The nanobody covers a helical face of a phage gp6-like head-tail connector protein from Enterobacterales, a largely hydrophobic surface with acidic and polar residues around it. No experimental measurements are used here, so every structure and binding effect is a computational prediction.

Target: MRTTRVTLRLSRAVSDVMLDDIKAIIPADALQVFINQLDETHYATLECIQTEQNCSLIASALVVWRLLGHIKSLTYRNGDVLRDVSDASQFQIFTMLRAPLTVLAVH

Starting nanobody: QVQLQESGGGLVQAGGSLRLSCAVSGISFSLLYMYWYRQAPGKQRELVAIISIANATKYADSAKGRFTISRDNTKNTVYLQMDNLKPEDTAVYYCNALYGLDTYWGQGTQVTVSS

Numbering is sequential along each chain, with no antibody scheme. In the starting model, CDR1 meets target D21, I25, A61 and V64, CDR2 lies by target W65, L67 and L68, and CDR3 runs from target Q53 and S60 across to Q90 and F94. Every substitution is in the nanobody. Each mutant is built on the running best and compared with it, and its substitutions carry forward only if it wins.

### Mutant 1: L98I

L98 in CDR3 rests against target S60. The predicted verdict on L98I is a loss. Isoleucine only grazes S60, and binder K58 loses its hydrogen bond while binder L101 loses contact with target S56. The two side chains are the same size, so branching closer to the backbone probably spoils the fit.

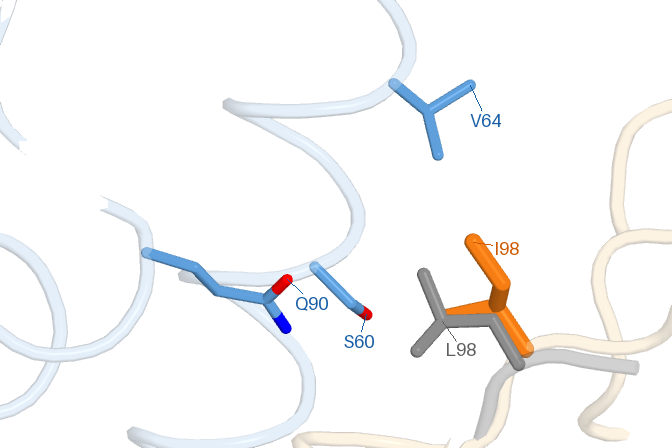
L98I near target S60, V64 and Q90, with the old side chain gray, the new one orange and target residues blue. Only one of the repeated predictions is pictured each time, with dashes for its possible hydrogen bonds; the text follows the consensus of the predictions, so the two can differ.

### Mutant 2: S52L

S52 in CDR2 sits against target W65. Per the model, S52L probably impairs recognition severely. No reliable complex emerges, so there are no new contacts to read. My inference is that the space beside the tryptophan suits only a small residue.

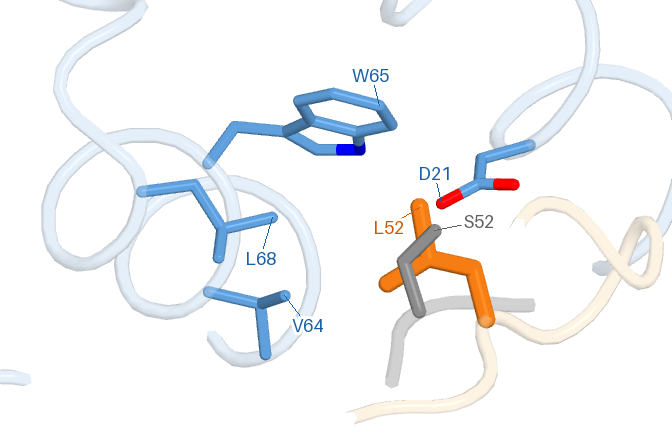
S52L with target D21, V64, W65 and L68.

### Mutant 3: G100P

G100 in CDR3 hydrogen-bonds through its backbone to target Q90. When G100P is applied, predicted binding should weaken sharply. The model cannot place the nanobody with confidence. Proline lacks an amide hydrogen and restricts the backbone, and either could disrupt a loop arranged around glycine.

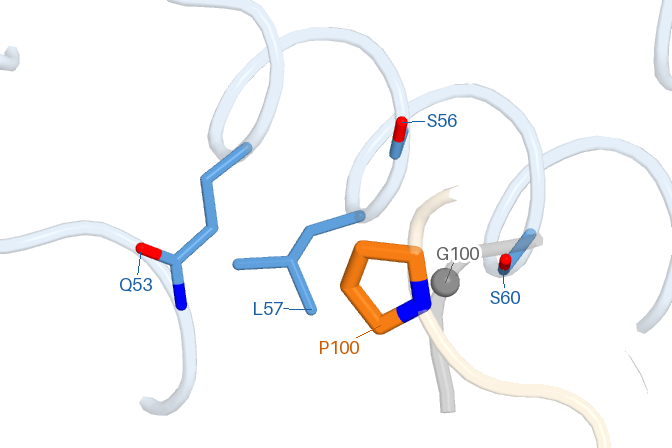
G100P with target Q53, S56, L57 and S60.

### Mutant 4: Y33I and Y99R

Y33 in CDR1 hydrogen-bonds to target D21 and lies against D21, A61 and V64. Y99 in CDR3 hydrogen-bonds to target Q53 and leans on L57. The computed verdict is a large loss, with no dependable binding pose. Two rings that combine packing with a polar contact disappear together, so the blame cannot be divided.

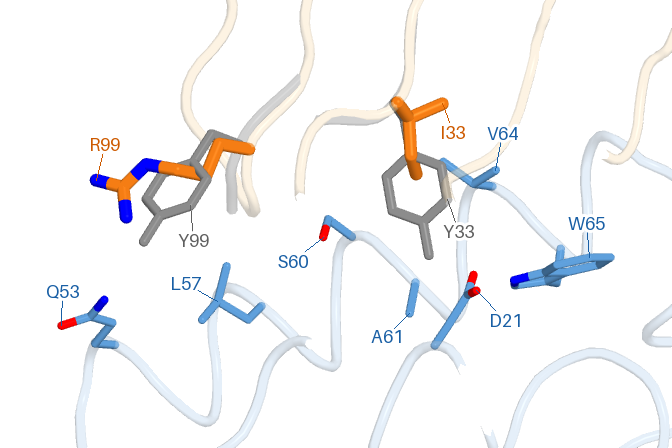
Y33I and Y99R laid onto the earlier pose, with target D21, Q53, L57, A61 and V64.

### Mutant 5: A54K

A54 in CDR2 just brushes target D21. Per the model, A54K probably enhances recognition, and it joins the running best. Lysine lightly touches target D20, D21 and A24. No firm salt bridge appears, but a positive charge near two aspartates plausibly helps.

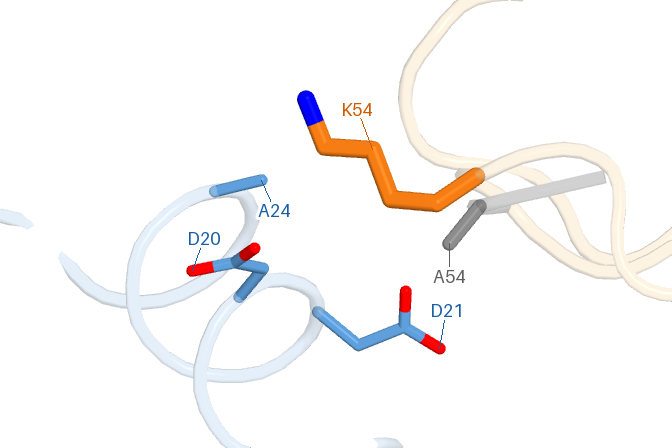
A54K beside target D20, D21 and A24.

### Mutant 6: I50A and K58R

In CDR2, I50 grazes target V64, L67 and L68, while K58 hydrogen-bonds to the backbone of target L67 and rests on L68. With both substitutions applied, predicted binding should weaken greatly. The pose becomes uncertain. Alanine removes hydrophobic bulk, and arginine keeps the charge but changes the hydrogen-bonding geometry. Either could be responsible.

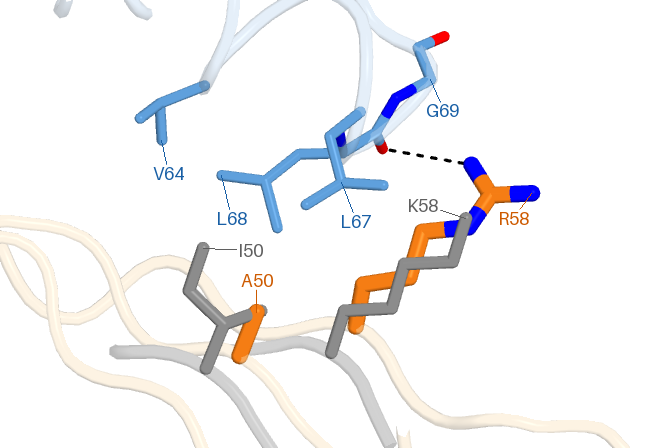
I50A and K58R with target V64, L67, L68 and G69.

### Mutant 7: I53L

I53 in CDR2 makes glancing contact with target D21, A24 and I25. The predicted verdict on I53L is a gain, so it carries forward. Leucine settles against D21, and binder I50 and framework L47 both close onto target L67. Moving the branch outward probably lets this side of the nanobody seat more snugly.

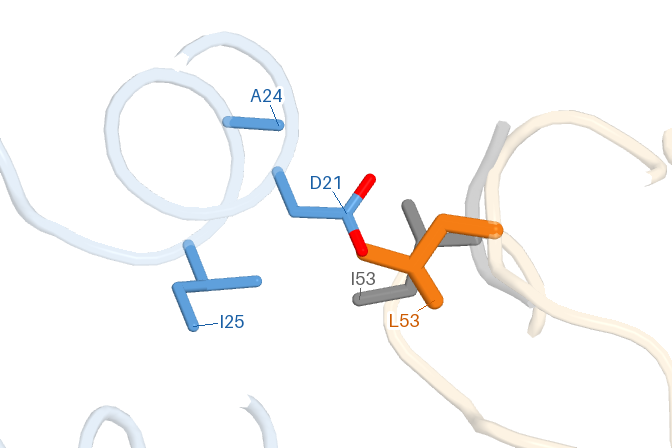
I53L with target D21, A24 and I25.

### Mutant 8: L98K

L98 still rests against target S60. Per the model, L98K probably impairs recognition. Lysine finds no lasting contact, and binder L47 comes away from target L67. Together with the isoleucine result, this suggests that leucine's particular shape matters here.

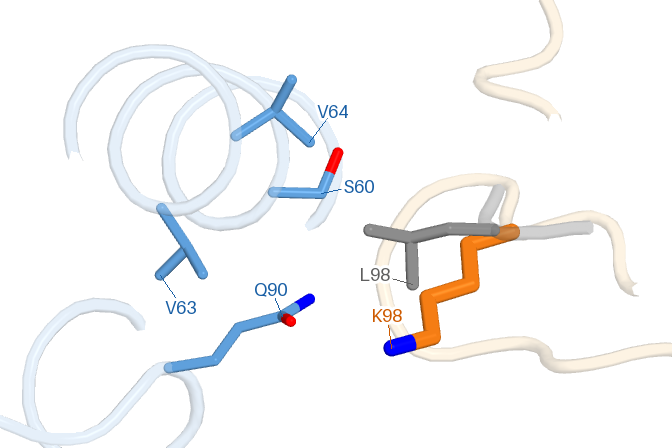
L98K near target S60, V63, V64 and Q90.

### Mutant 9: Y33A and G100K

Y33 bonds to target D21 and covers A61 and V64, while the G100 backbone bonds to target Q90. When this pair is applied, modelled binding should fall steeply. No trustworthy complex forms. Losing the ring could leave a gap and lysine could crowd CDR3, but the effects are not separated.

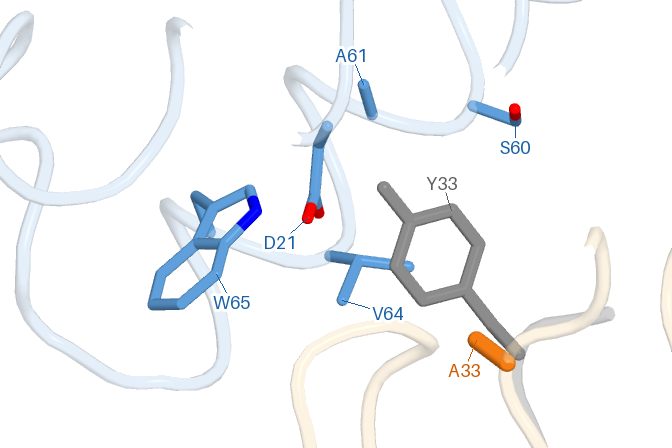
Y33A laid onto the earlier pose, with target D21, S60, A61, V64 and W65.

### Mutant 10: L31P and Y33V

L31 in CDR1 now only skims target A24 and I25, and Y33 spans target D21, A61 and V64. The computed verdict is a heavy loss, again without a reliable pose. Valine cannot supply tyrosine's hydrogen bond, though proline may also distort the loop.

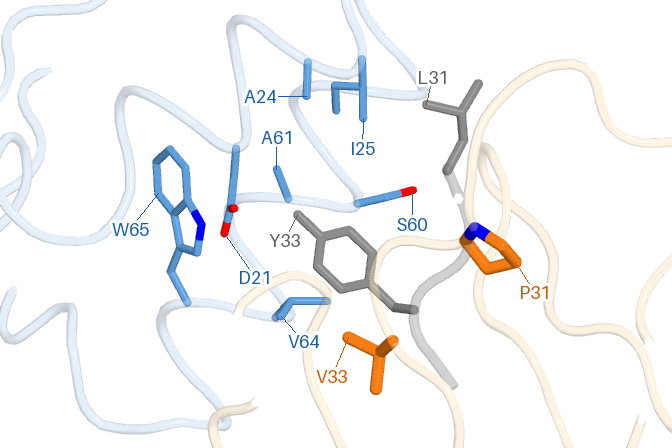
L31P and Y33V with target D21, A24, I25, A61 and V64.

### Mutant 11: A56Y and K58Y

A56 in CDR2 touches target W65, and K58 bonds to the target L67 backbone beside L68. Per the model, the pair probably impairs recognition badly. Y56 contacts target V17 and W65, but Y58 loses the hydrogen bond and only grazes L68. Binder L47 also leaves L67. The added aromatic contact apparently cannot offset these losses.

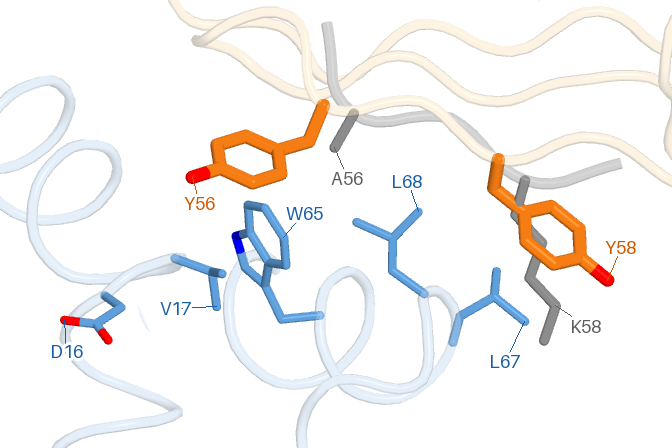
A56Y and K58Y with target V17, W65, L67 and L68.

### Mutant 12: L31Q and Y99N

L31 skims target A24 and I25, while Y99 bonds to target Q53 and leans on L57. With these substitutions applied, predicted binding should weaken markedly. Q31 just reaches I25, and N99 brushes L57 without bonding to Q53. Asparagine is probably too short to replace tyrosine, although L31Q may contribute too.

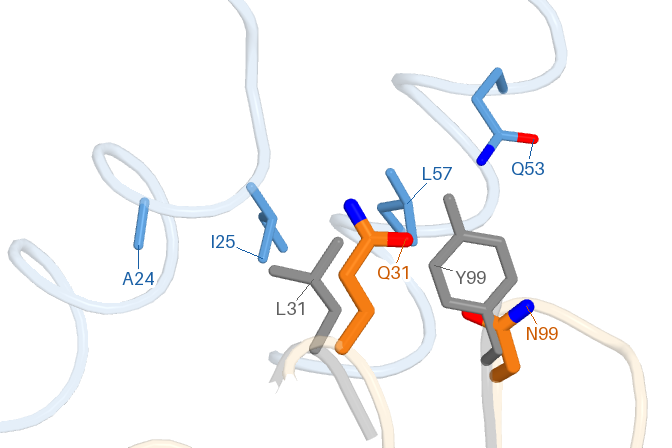
L31Q and Y99N with target A24, I25, Q53 and L57.

### Mutant 13: K58W

K58 touches target L68 and bonds to the target L67 backbone. The predicted verdict on K58W is a loss. Tryptophan keeps the L68 contact, but the hydrogen bond goes, as does binder L47's contact with L67. With this position isolated, the likely lesson is that hydrophobic bulk cannot replace lysine's well-placed amino group.

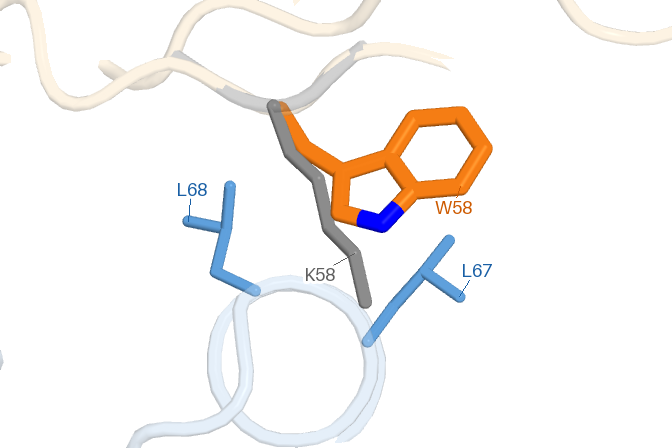
K58W beside target L67 and L68.

### Mutant 14: N55G and L101M

N55 in CDR2 has no persistent target contact, while L101 in CDR3 nestles against target S56, Q90, F91 and F94. Per the model, the pair probably enhances recognition, and both enter the running best. M101 keeps all four contacts and adds a backbone hydrogen bond to S56, while G55 stays clear of the target. Flexible methionine may let the backbone settle closer, but glycine could ease the CDR2 turn, so neither gets sole credit.

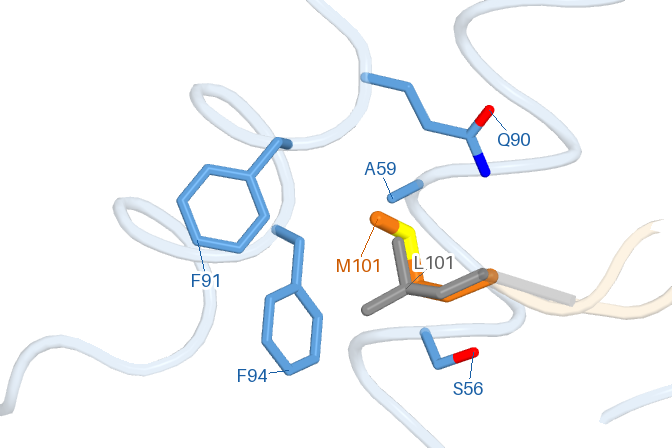
L101M among target S56, A59, Q90, F91 and F94.

### Mutant 15: Y33L and K58I

Y33 bonds to target D21 and covers A61 and V64, and K58 bonds to the target L67 backbone next to L68. When both are replaced, computed binding should drop sharply. The model finds no convincing pose. Neither aliphatic side chain can hydrogen-bond, so two polar anchors are probably lost at once.

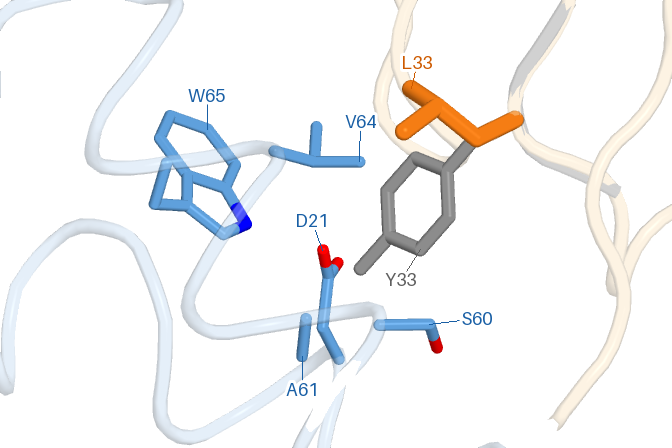
Y33L laid onto the earlier pose, with target D21, S60, A61, V64 and W65.

### Mutant 16: G100A

G100 contributes its backbone bond to target Q90. The predicted verdict on G100A is a loss. Alanine keeps that bond and adds contact with target S56 and L57, but binder I50 loses its packing against target V64. Even a methyl group may be enough to nudge the nanobody out of position.

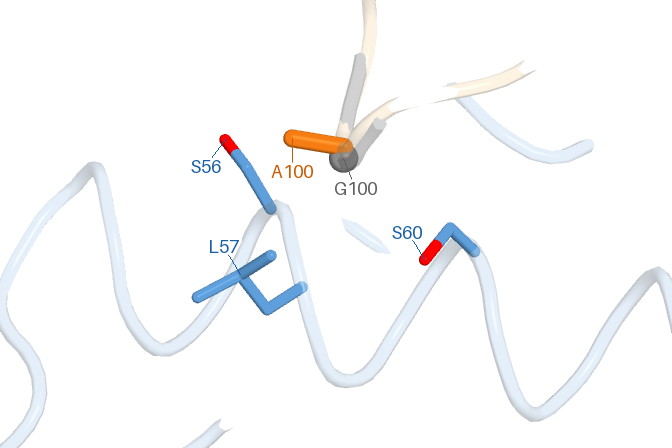
G100A with target S56, L57 and S60.

### Mutant 17: Y35G

Y35 in CDR1 lightly touches target V64 and L67. Per the model, Y35G probably impairs recognition. Glycine makes no stable contact, and binder I50 slips off V64. The ring may matter mostly as support for neighbouring interface residues.

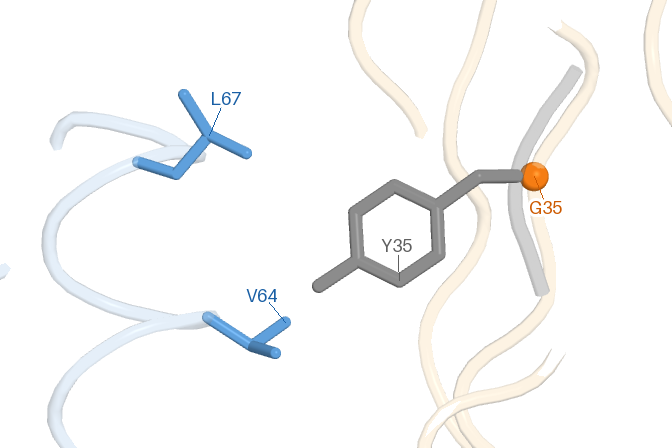
Y35G near target V64 and L67.

### Mutant 18: S52L and G100I

S52 sits against target W65, and the G100 backbone bonds to target Q90. With this pair applied, predicted binding should weaken drastically. No credible pose remains. S52L alone did the same on the starting design, so this says little about isoleucine itself.

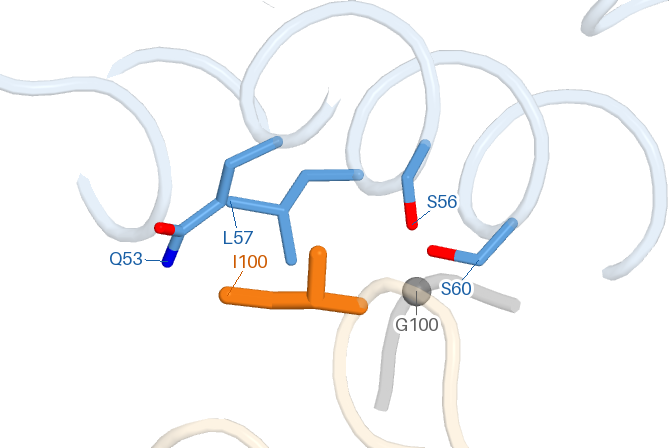
G100I laid onto the earlier pose, with target Q53, S56, L57 and S60.

### Mutant 19: Y35F and S52F

Y35 brushes target V64 and L67, and S52 touches target W65. The computed verdict is a large loss. F35 keeps its light contacts, while F52 presses against target V64, W65 and L68. Binder Y33 gains packing with target D21 and S60, but binder I50 trades V64 and L67 for L68, and binder L53 loses its packing against D21. Bulk at position 52 probably shifts the interface, though Y35F is not tested alone.

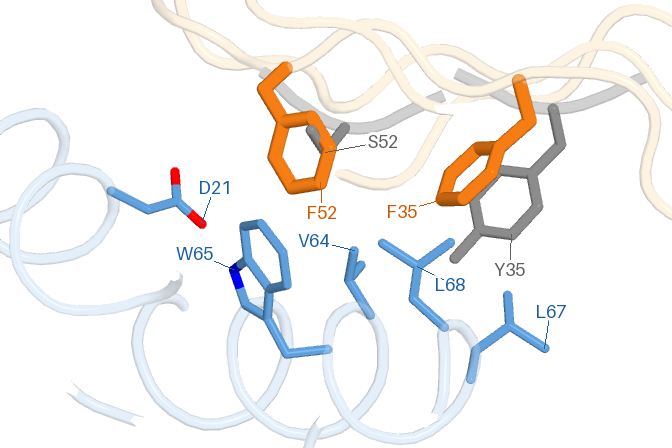
Y35F and S52F with target D21, V64, W65, L67 and L68.

### The overall best

Mutant 14 is the best design, carrying I53L, A54K, N55G and L101M. Its interface is modelled with confidence, and it is predicted to bind far better than the start.

Final nanobody: QVQLQESGGGLVQAGGSLRLSCAVSGISFSLLYMYWYRQAPGKQRELVAIISLKGATKYADSAKGRFTISRDNTKNTVYLQMDNLKPEDTAVYYCNALYGMDTYWGQGTQVTVSS

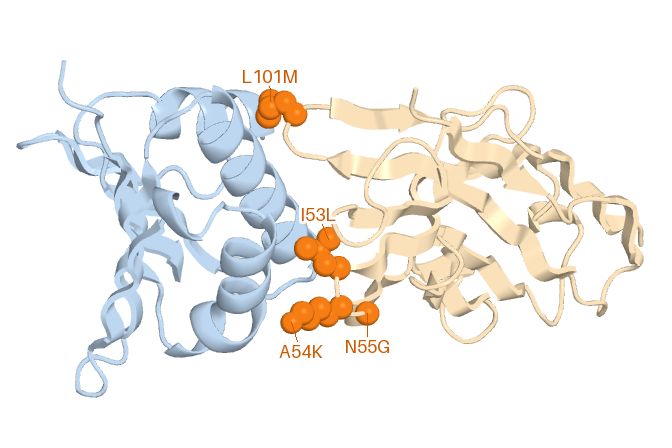
The final complex, with the target pale blue, the nanobody pale orange and side chains that differ from the start as orange spheres.

### What this target wants

The predictions favor anchors that combine packing with a hydrogen bond: binder Y33 at target D21, A61 and V64, binder K58 at target L67 and L68, and binder Y99 at target Q53 and L57. The evidence for those two tyrosines comes only from double mutants.

Around the anchors, the model prefers hydrophobic side chains that fit closely. Binder L47 and I50 cover target L67, apparently supported by binder Y35, and leucine beats isoleucine at binder positions 53 and 98. Lysine at 54 suits the acidic edge at target D20 and D21. Methionine at 101, tested only alongside glycine at 55, fits beside target F91 and F94.

The predictions also favor keeping binder S52 small against target W65, probably A56 too, and leaving position 100 as glycine. Avoid adding bulk at those sites or trading a hydrogen-bonding anchor for a purely hydrophobic residue, since extra local contact can come with a poorer predicted fit overall.